Tuning a nanobody against an AIG2-like gamma-glutamyl cyclotransferase

A phenylalanine on a beta strand was the landmark of this site on the AIG2-like gamma-glutamyl cyclotransferase from Alkalimonas. The binder was a nanobody, numbered sequentially along its chain rather than by an antibody scheme. All structures here were modeled, and every verdict on binding was a prediction drawn from those models, not a measurement.

Target sequence, possibly a single domain: MVSLTLWLLWLWWPAPFFFTPDESVEYQQPSYQLFAYGTLRNRFVRKLVTGGDVKVTVDELAGFEREGLNIVANEAAVTVGVRMQVSKRQMQRLDRYERLGLRYCRFQVFLTSGEQAWVYQRLNGEGCEQQQQ

Starting nanobody: QVQLAESGGGLVQPGGSLRLSCSASGGFSSNYAVGWYRQAPGKQRELVASITGFGGRRTNYADSVKGRFTISRDNVEKRVYLEMNNLKPEDTAVYYCNALNRYNSYWGQGTQVTVSS

Here is the predicted structure of the unmutated complex.
Amino acid sequence: MVSLTLWLLWLWWPAPFFFTPDESVEYQQPSYQLFAYGTLRNRFVRKLVTGGDVKVTVDELAGFEREGLNIVANEAAVTVGVRMQVSKRQMQRLDRYERLGLRYCRFQVFLTSGEQAWVYQRLNGEGCEQQQQ
Amino acid sequence: QVQLAESGGGLVQPGGSLRLSCSASGGFSSNYAVGWYRQAPGKQRELVASITGFGGRRTNYADSVKGRFTISRDNVEKRVYLEMNNLKPEDTAVYYCNALNRYNSYWGQGTQVTVSS
Repeated sequence: MVSLTLWLLWLWWPAPFFFTPDESVEYQQPSYQLFAYGTLRNRFVRKLVTGGDVKVTVDELAGFEREGLNIVANEAAVTVGVRMQVSKRQMQRLDRYERLGLRYCRFQVFLTSGEQAWVYQRLNGEGCEQQQQ
Repeated sequence: QVQLAESGGGLVQPGGSLRLSCSASGGFSSNYAVGWYRQAPGKQRELVASITGFGGRRTNYADSVKGRFTISRDNVEKRVYLEMNNLKPEDTAVYYCNALNRYNSYWGQGTQVTVSS
């Protein structure tokens, strides 16, 4: 568990507050569905990052194993998490929180419920356009 | 904008087989996750099968089709298939291909599958 103090220092570090995702990231839809398996499962973290009280539903992602704040491919594994609907603005805030393109990449998945969602995965050093999930 | 096309639907007797195909304009890249959905009249659209585009050939199936349907991807022809065996009247529906990449979700127009004696 990341301590609240370390998490708060991470939030106040100048790089996170001034991070802007690459200009090629487009936000054309009015809302997005996200699957969260890490810190965003916590209601206080979710409210702080998104700026709202976003409701969640428990769901599962097959074929991935959770390793700390990351997921790695494992065809025998299932990762439990929550899915949530977020607005365009909330998605932009989430991309900043996750430092999309610097620390995390995201891609769309099929959840076991049949829902489609975005999920964040740690950048593995290849860049997000080339990263294999 | 990517356009998807489904093919291989039609009329078949119970116990028969069909193979659905999905193609994308410009071909599927390895970063697409692909799912097959179906929608029968008066029912909600449901996910039938899915295959991931990266990290291997992870497949998943709805309980109602496990053991009868197989999803696969052909990297040479750059197509995704749904092999449907031992078809039943309850499999009658419009089948839709859905492809997900890093940024977008794309749907085909659908192909009708009818299982009737």

That phenylalanine, the target's Phe110, was surrounded by the binder's Ala33, Tyr37, Leu47, Ser50, Asn98 and Leu100. Nearby, target Gln116 formed hydrogen bonds with binder Tyr37, Asn98 and Ser105. Each mutant was made in the running best, initially the starting nanobody, and compared with it.

1. N98P, L100F and S105Y altered CDR3. Asn98 and Ser105 had hydrogen-bonded to target Gln116, Asn98 had also touched Phe110, and Leu100 had lain against Gln108, Val109, Phe110 and Gln116. Predicted affinity was lower, and no reliable pose emerged. Proline cannot donate a hydrogen bond and the new rings may have crowded the strand, but the effects could not be separated.

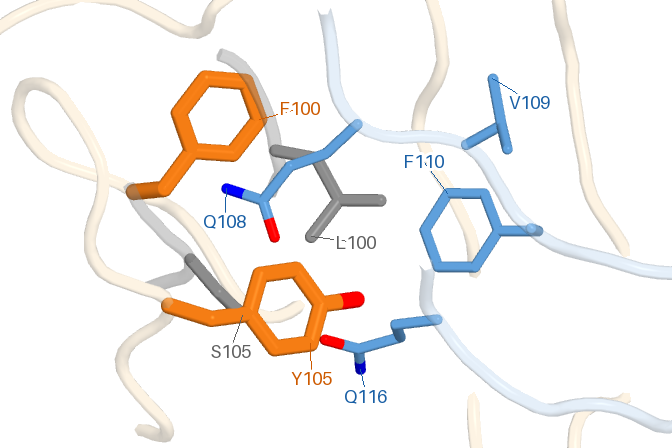
L100F and S105Y are overlaid on the earlier pose near Gln108, Val109, Phe110 and Gln116, with old side chains gray, new ones orange and target residues blue. Throughout, dashed lines are the polar contacts of just the one model drawn; the text counts only contacts that most of the models share.

2. N98M alone replaced the amide that had bonded to target Gln116 beside Phe110. This was predicted to weaken binding. The model could not place the binder with confidence; methionine probably made a poor substitute for a short polar partner to the glutamine.

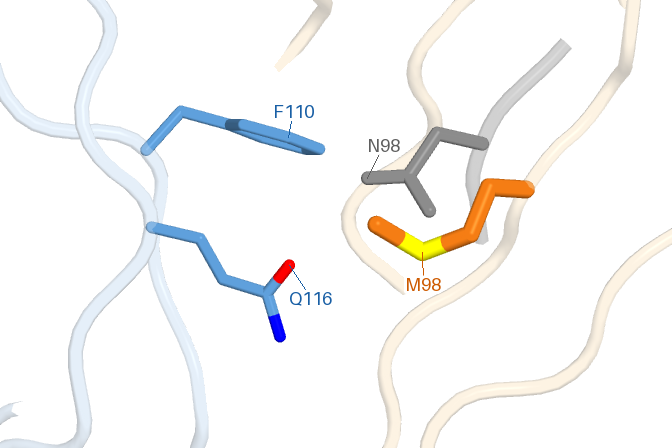
N98M is shown with target Phe110 and Gln116.

3. S105H exchanged another partner of target Gln116, a small hydroxyl, for an imidazole. The mutant had lower predicted affinity and an uncertain pose. Histidine can form hydrogen bonds, so its bulk or geometry was the likelier problem.

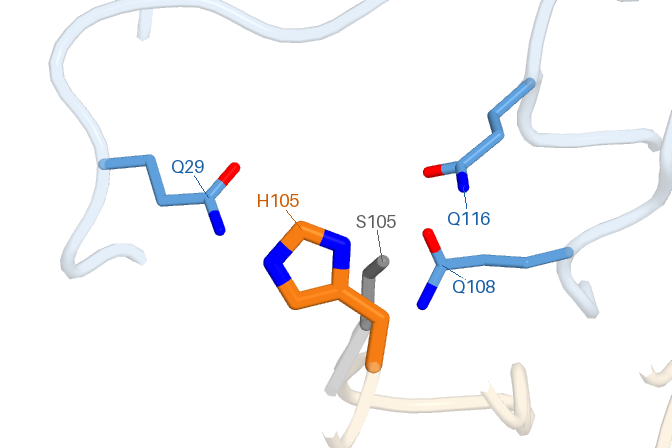
S105H is shown with target Gln29, Gln108 and Gln116.

4. Y103G and S105R changed CDR3 residues that had hydrogen-bonded to target Glu129 and Gln116, respectively. Predicted affinity fell sharply, again without a trustworthy pose. Losing the tyrosine, fitting in a long arginine, or both could have been responsible.

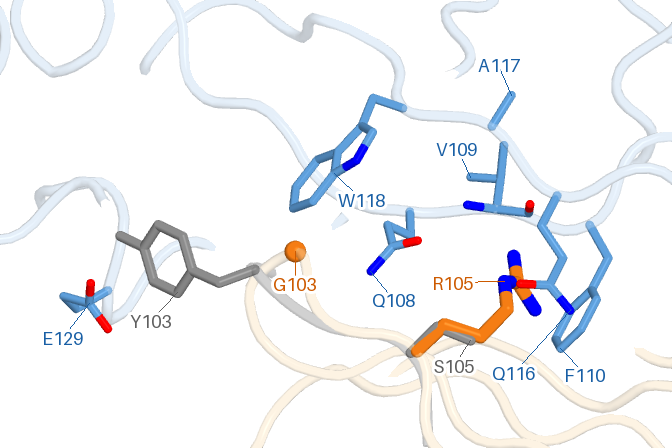
Y103G and S105R are overlaid on the earlier pose among target residues including Phe110, Gln116, Trp118 and Glu129.

5. N104G removed the side chain of a CDR3 residue whose backbone had bonded to target Gln108. Predicted affinity was higher, and this mutant became the running best. Gly104 only grazed Gln108 and Trp118, but binder Phe54 reached target Phe107, and binder Arg58 gained Ala62 and the Ala77 backbone. Hydrogen bonds from binder Tyr37, Arg102 and Ser105 were lost. Glycine's flexibility may have let the nanobody settle differently.

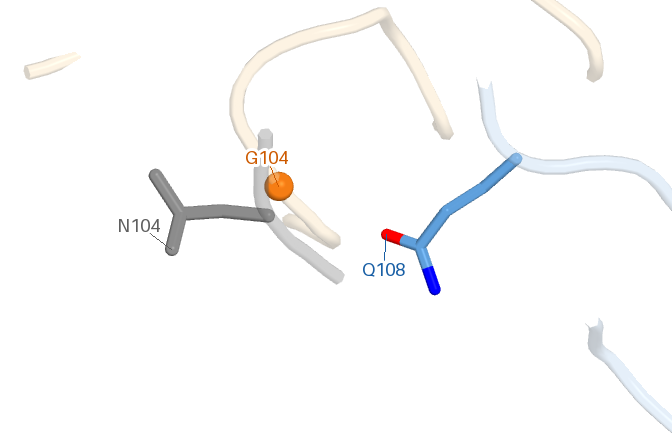
N104G is shown beside target Gln108.

6. F54I and R58I put isoleucines into CDR2. Phe54 had rested on target Phe64, Phe107 and Gln132, while Arg58 had touched Ala62 and Gly63 and bonded to the Glu75 and Ala77 backbones. The pair was predicted to strengthen binding and was carried forward. In a shifted pose, Ile58 packed on target Phe64 and Ala73, while Ile54 merely brushed Gln121, Gln130 and Gln131. Binder Tyr37 regained its bond to the target's Gly114 backbone. A compact hydrocarbon plausibly suited the nonpolar patch at Phe64, though neither mutation was tested alone.

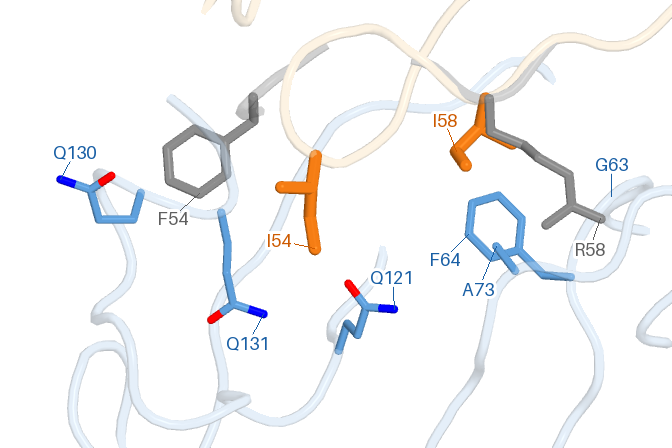
R58I and F54I are shown with the old binder overlaid on the new pose, near target Gly63, Phe64, Ala73, Gln121, Gln130 and Gln131.

7. S29A and G35D changed CDR1, where Ser29 had skimmed target Gln133 and Gly35 had skimmed Phe110. Predicted affinity was much lower, with no dependable pose. Burying a carboxylate beside an aromatic ring would be costly, which made Asp35 the more likely culprit.

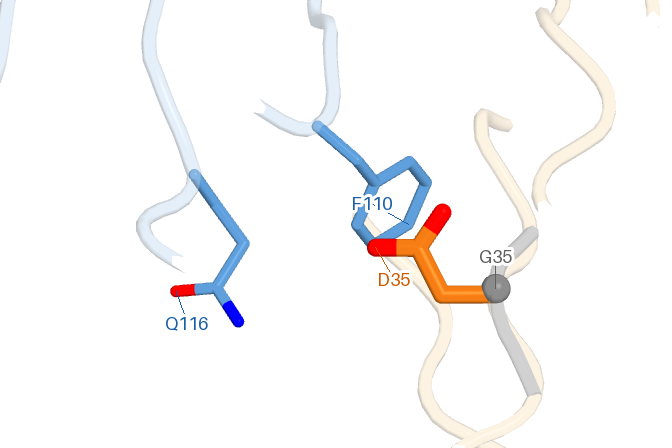
G35D is overlaid on the earlier pose beside target Phe110 and Gln116.

8. A33W and I54H introduced rings into CDR1 and CDR2. Ala33 had packed on target Gln108 and Phe110, and Ile54 had lightly touched Gln121, Gln130 and Gln131. Together they were predicted to weaken binding greatly. Trp33 reached target Phe64, Val109 and Phe110, but His54 held no steady contact and binder Ile58 lost Phe64. The tryptophan may have displaced useful packing rather than adding to it.

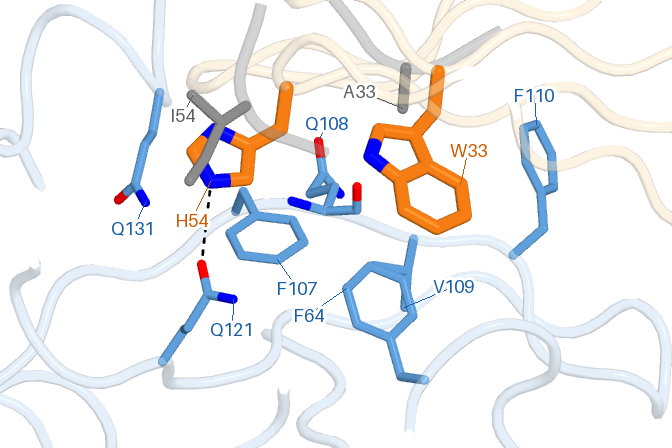
A33W and I54H are shown among target residues including Phe64, Phe107, Val109 and Phe110.

9. F28I in CDR1 came with G53N and G55R in CDR2. Phe28 and Gly55 had made no lasting target contact, and Gly53 had only grazed Phe107. Predicted affinity rose, making this the running best. Arg55 formed a salt bridge with target Glu126, bonded to the Gln130 backbone, paired backbone to backbone with Gln132 and lay against Gln133. Ile28 stayed off the target and Asn53 touched it only lightly, while binder Ile54 gained Phe64 and Ala33 lost Phe110. Arginine's reach and charge offered the most obvious explanation.

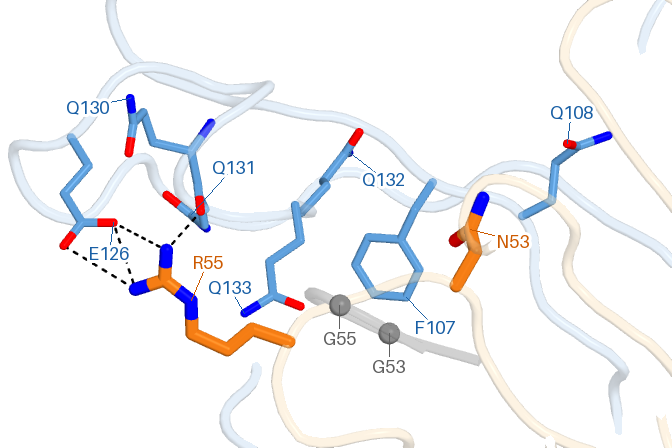
G55R and G53N are shown with target Phe107, Gln108, Glu126 and Gln130 through Gln133.

10. N31I replaced a CDR1 residue with no steady hold on the target. The outcome was a lower predicted affinity. Ile31 made no stable contact either, but binder Tyr32 gained target Phe107 and Gln108. Meanwhile binder Ile54 lost Phe64, and binder Arg55 and Asn60 lost their bonds to the Gln130 and Ala62 backbones. The effect seemed indirect, perhaps through loop shape.

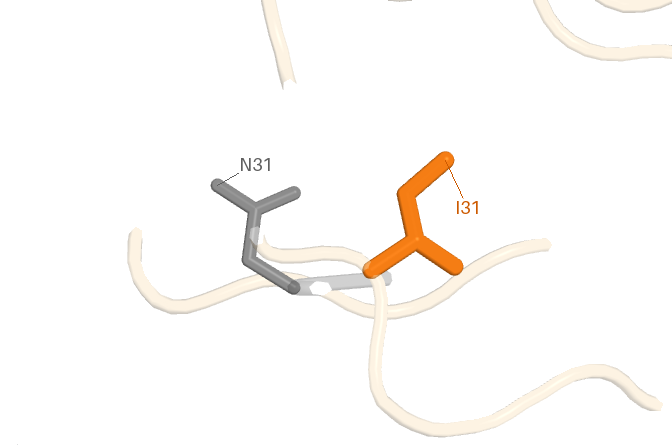
N31I is shown with no target residue close enough to draw.

11. S50Y, N53P and R57F all fell in CDR2. Ser50 had packed on target Phe110, Asn53 had brushed Phe107, Gln108 and Gln132, and Arg57 had lacked a steady partner. A large drop in predicted affinity followed. Tyr50 still met Phe110, Pro53 only grazed Gln132, and Phe57 found no partner. Binder Ile54 lost Gln132, and the bonds to the target's Gln130 and Ala62 backbones disappeared. Added bulk or a rigid proline may have distorted the loop.

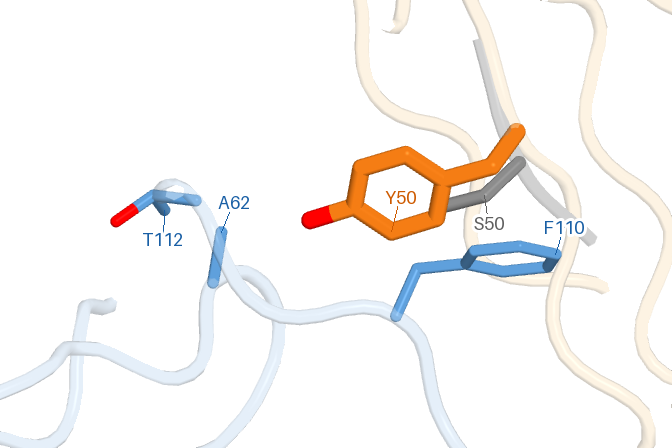
S50Y is shown with target Ala62, Phe110 and Thr112.

12. G35H and S50R enlarged small residues facing target Phe110, which Gly35 had skimmed and Ser50 had packed against. Binding was predicted to be far weaker, and the pose was unresolved. There was probably too little room around the ring for these large, polar groups.

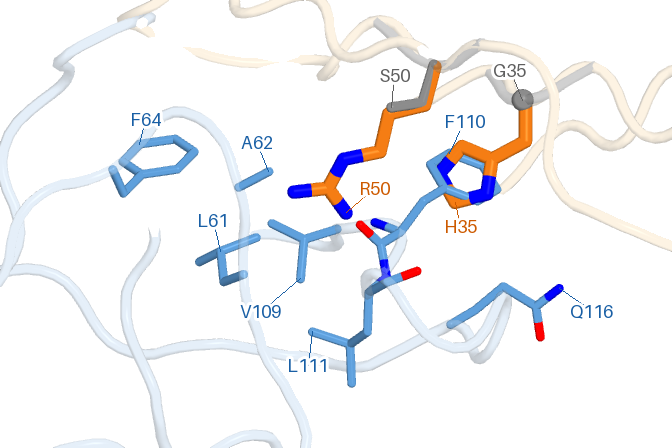
S50R and G35H are overlaid on the earlier pose among target residues including Phe64, Val109, Phe110 and Gln116.

13. R55G restored glycine in place of the arginine that had engaged target Glu126, Gln130, Gln132 and Gln133. The reversal was predicted to weaken binding. Gly55 kept none of those contacts, and the return of binder Ala33 to Phe110 did not compensate. This single mutation isolated Arg55 as a contributor to predicted affinity.

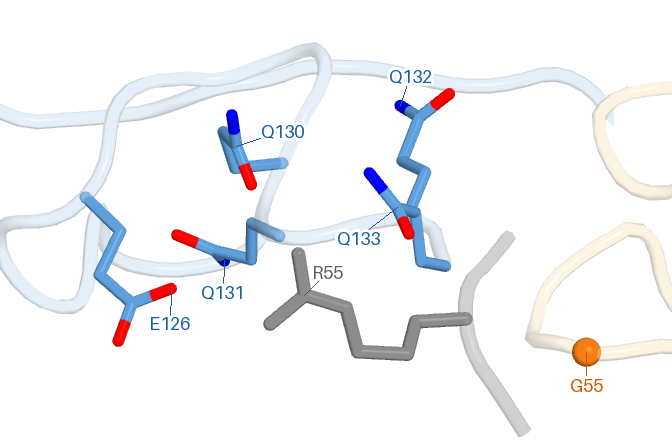
R55G is shown with target Glu126 and Gln130 through Gln133.

14. N53Q lengthened a CDR2 residue that had grazed target Phe107, Gln108 and Gln132, and R102H replaced a CDR3 residue resting on Trp118. Predicted affinity went down. Gln53 packed on Phe107 and His102 still met Trp118, so the contacts did not explain the decline.

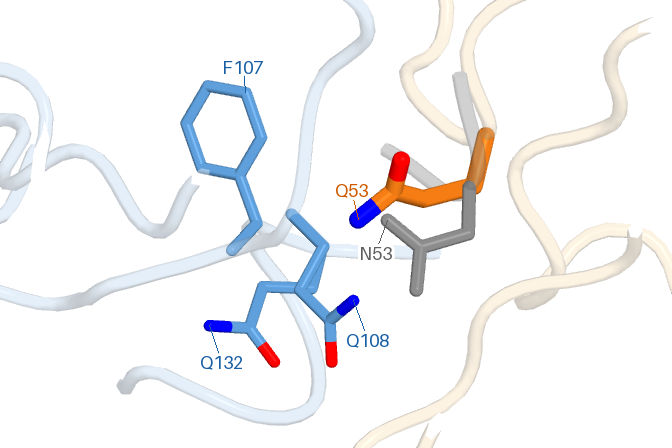
N53Q is shown with target Phe107, Gln108 and Gln132.

15. L100V and S105K returned to CDR3, where Leu100 had covered target Gln108, Phe110 and Gln116, and Ser105 had by now only brushed Gln29. The mutant's predicted affinity was far lower. Lys105 bonded to Gln116, but Val100 no longer reached that residue, and binder Asn98 lost Phe110. The new hydrogen bond apparently could not make up for thinner central packing.

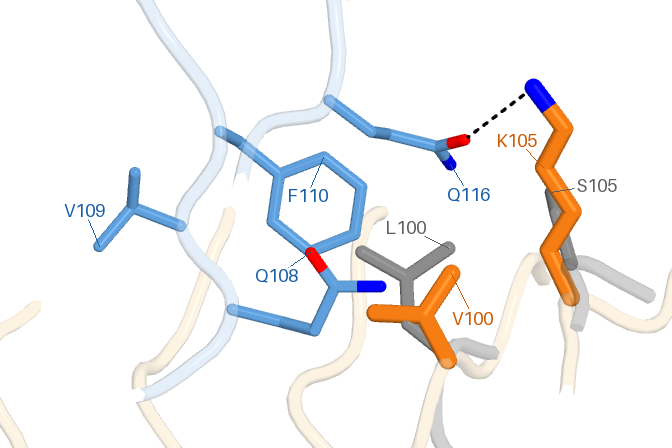
L100V and S105K are shown with target Gln108, Val109, Phe110 and Gln116.

16. N101R changed a CDR3 residue whose backbone had hydrogen-bonded to target Gln108. It was predicted to weaken binding markedly. Arg101 lost that bond and hardly touched Gln108. The asparagine may have supported the loop shape that presented its backbone to the target.

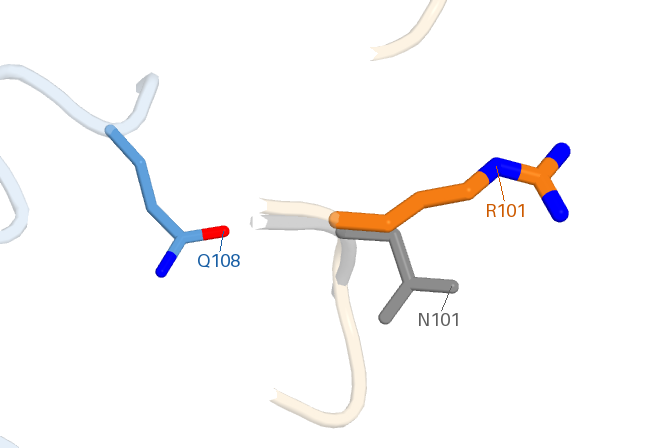
N101R is shown beside target Gln108.

17. I54Q, I58R and S105A were combined. Ile54 had packed on target Phe64, Phe107 and Gln132, Ile58 on Gly63, Phe64 and Ala73, and Ser105 had grazed Gln29. Predicted affinity declined. Gln54 kept Phe107 and bonded to Gln121, Arg58 kept only Ala73, and Ala105 had no steady contact. Binder Arg55 also lost its Gln130 bond. Both new polar residues had left Phe64, suggesting that this ring preferred nonpolar neighbors.

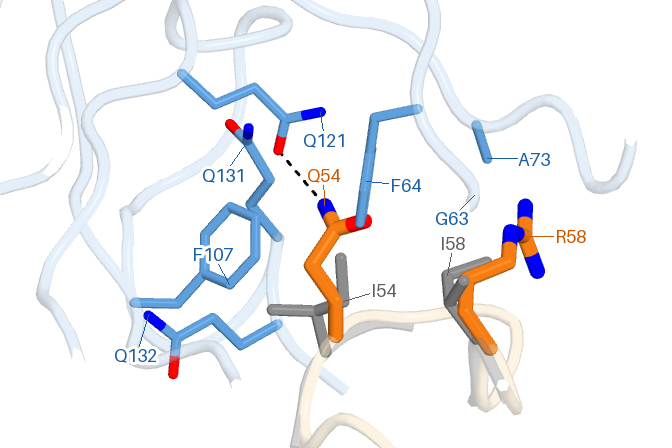
I54Q and I58R are shown among target residues including Gly63, Phe64, Ala73, Phe107 and Gln121.

18. G35F and R55H replaced the glycine skimming target Phe110 and the arginine that had engaged Glu126, Gln130, Gln132 and Gln133. Predicted affinity dropped steeply. The binder adopted a different pose, with Phe35 on target Phe64 and Val109 and His55 lacking a stable partner. Crowding at position 35 and loss of the salt bridge could both have contributed.

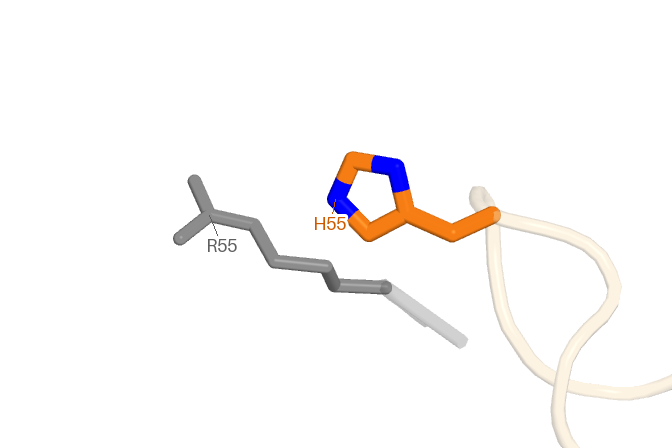
R55H is shown with the old binder overlaid on the new pose and no target residue near enough to draw.

The best design overall was mutant 9, carrying F28I, G53N, F54I, G55R, R58I and N104G. Its modeled interface was confident, and its predicted affinity was far higher than the starting nanobody's.

Final nanobody: QVQLAESGGGLVQPGGSLRLSCSASGGISSNYAVGWYRQAPGKQRELVASITNIRGRITNYADSVKGRFTISRDNVEKRVYLEMNNLKPEDTAVYYCNALNRYGSYWGQGTQVTVSS

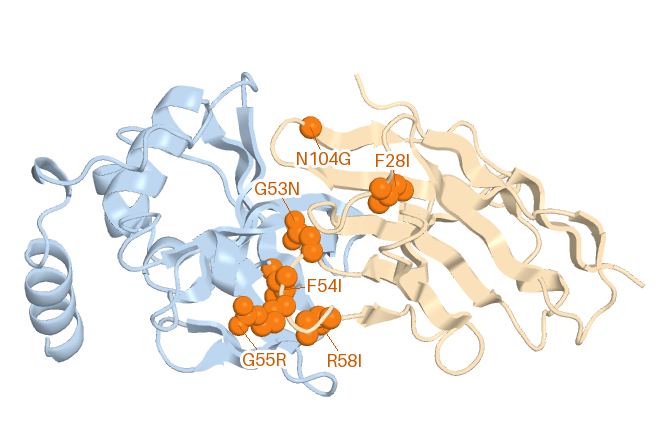
The final complex is shown with the target pale blue, the binder pale orange and the side chains that differ from the start as orange spheres.

The predictions favored a close fit around target Phe110, supplied by binder Tyr37, Leu47, Ser50, Asn98 and Leu100, with Tyr37 and Asn98 as polar partners for Gln116. In CDR2, they favored branched nonpolar residues at 54 and 58 against target Phe64, and arginine at 55 to reach Glu126 and the glutamines beyond it. In CDR3, they favored asparagine at 101, its backbone bonded to target Gln108, and glycine at 104. They disfavored methionine at 98, histidine at 105 and isoleucine at 31. Bulky or charged residues at 33, 35 and 50 also looked best avoided, although these were only ever tested alongside other mutations.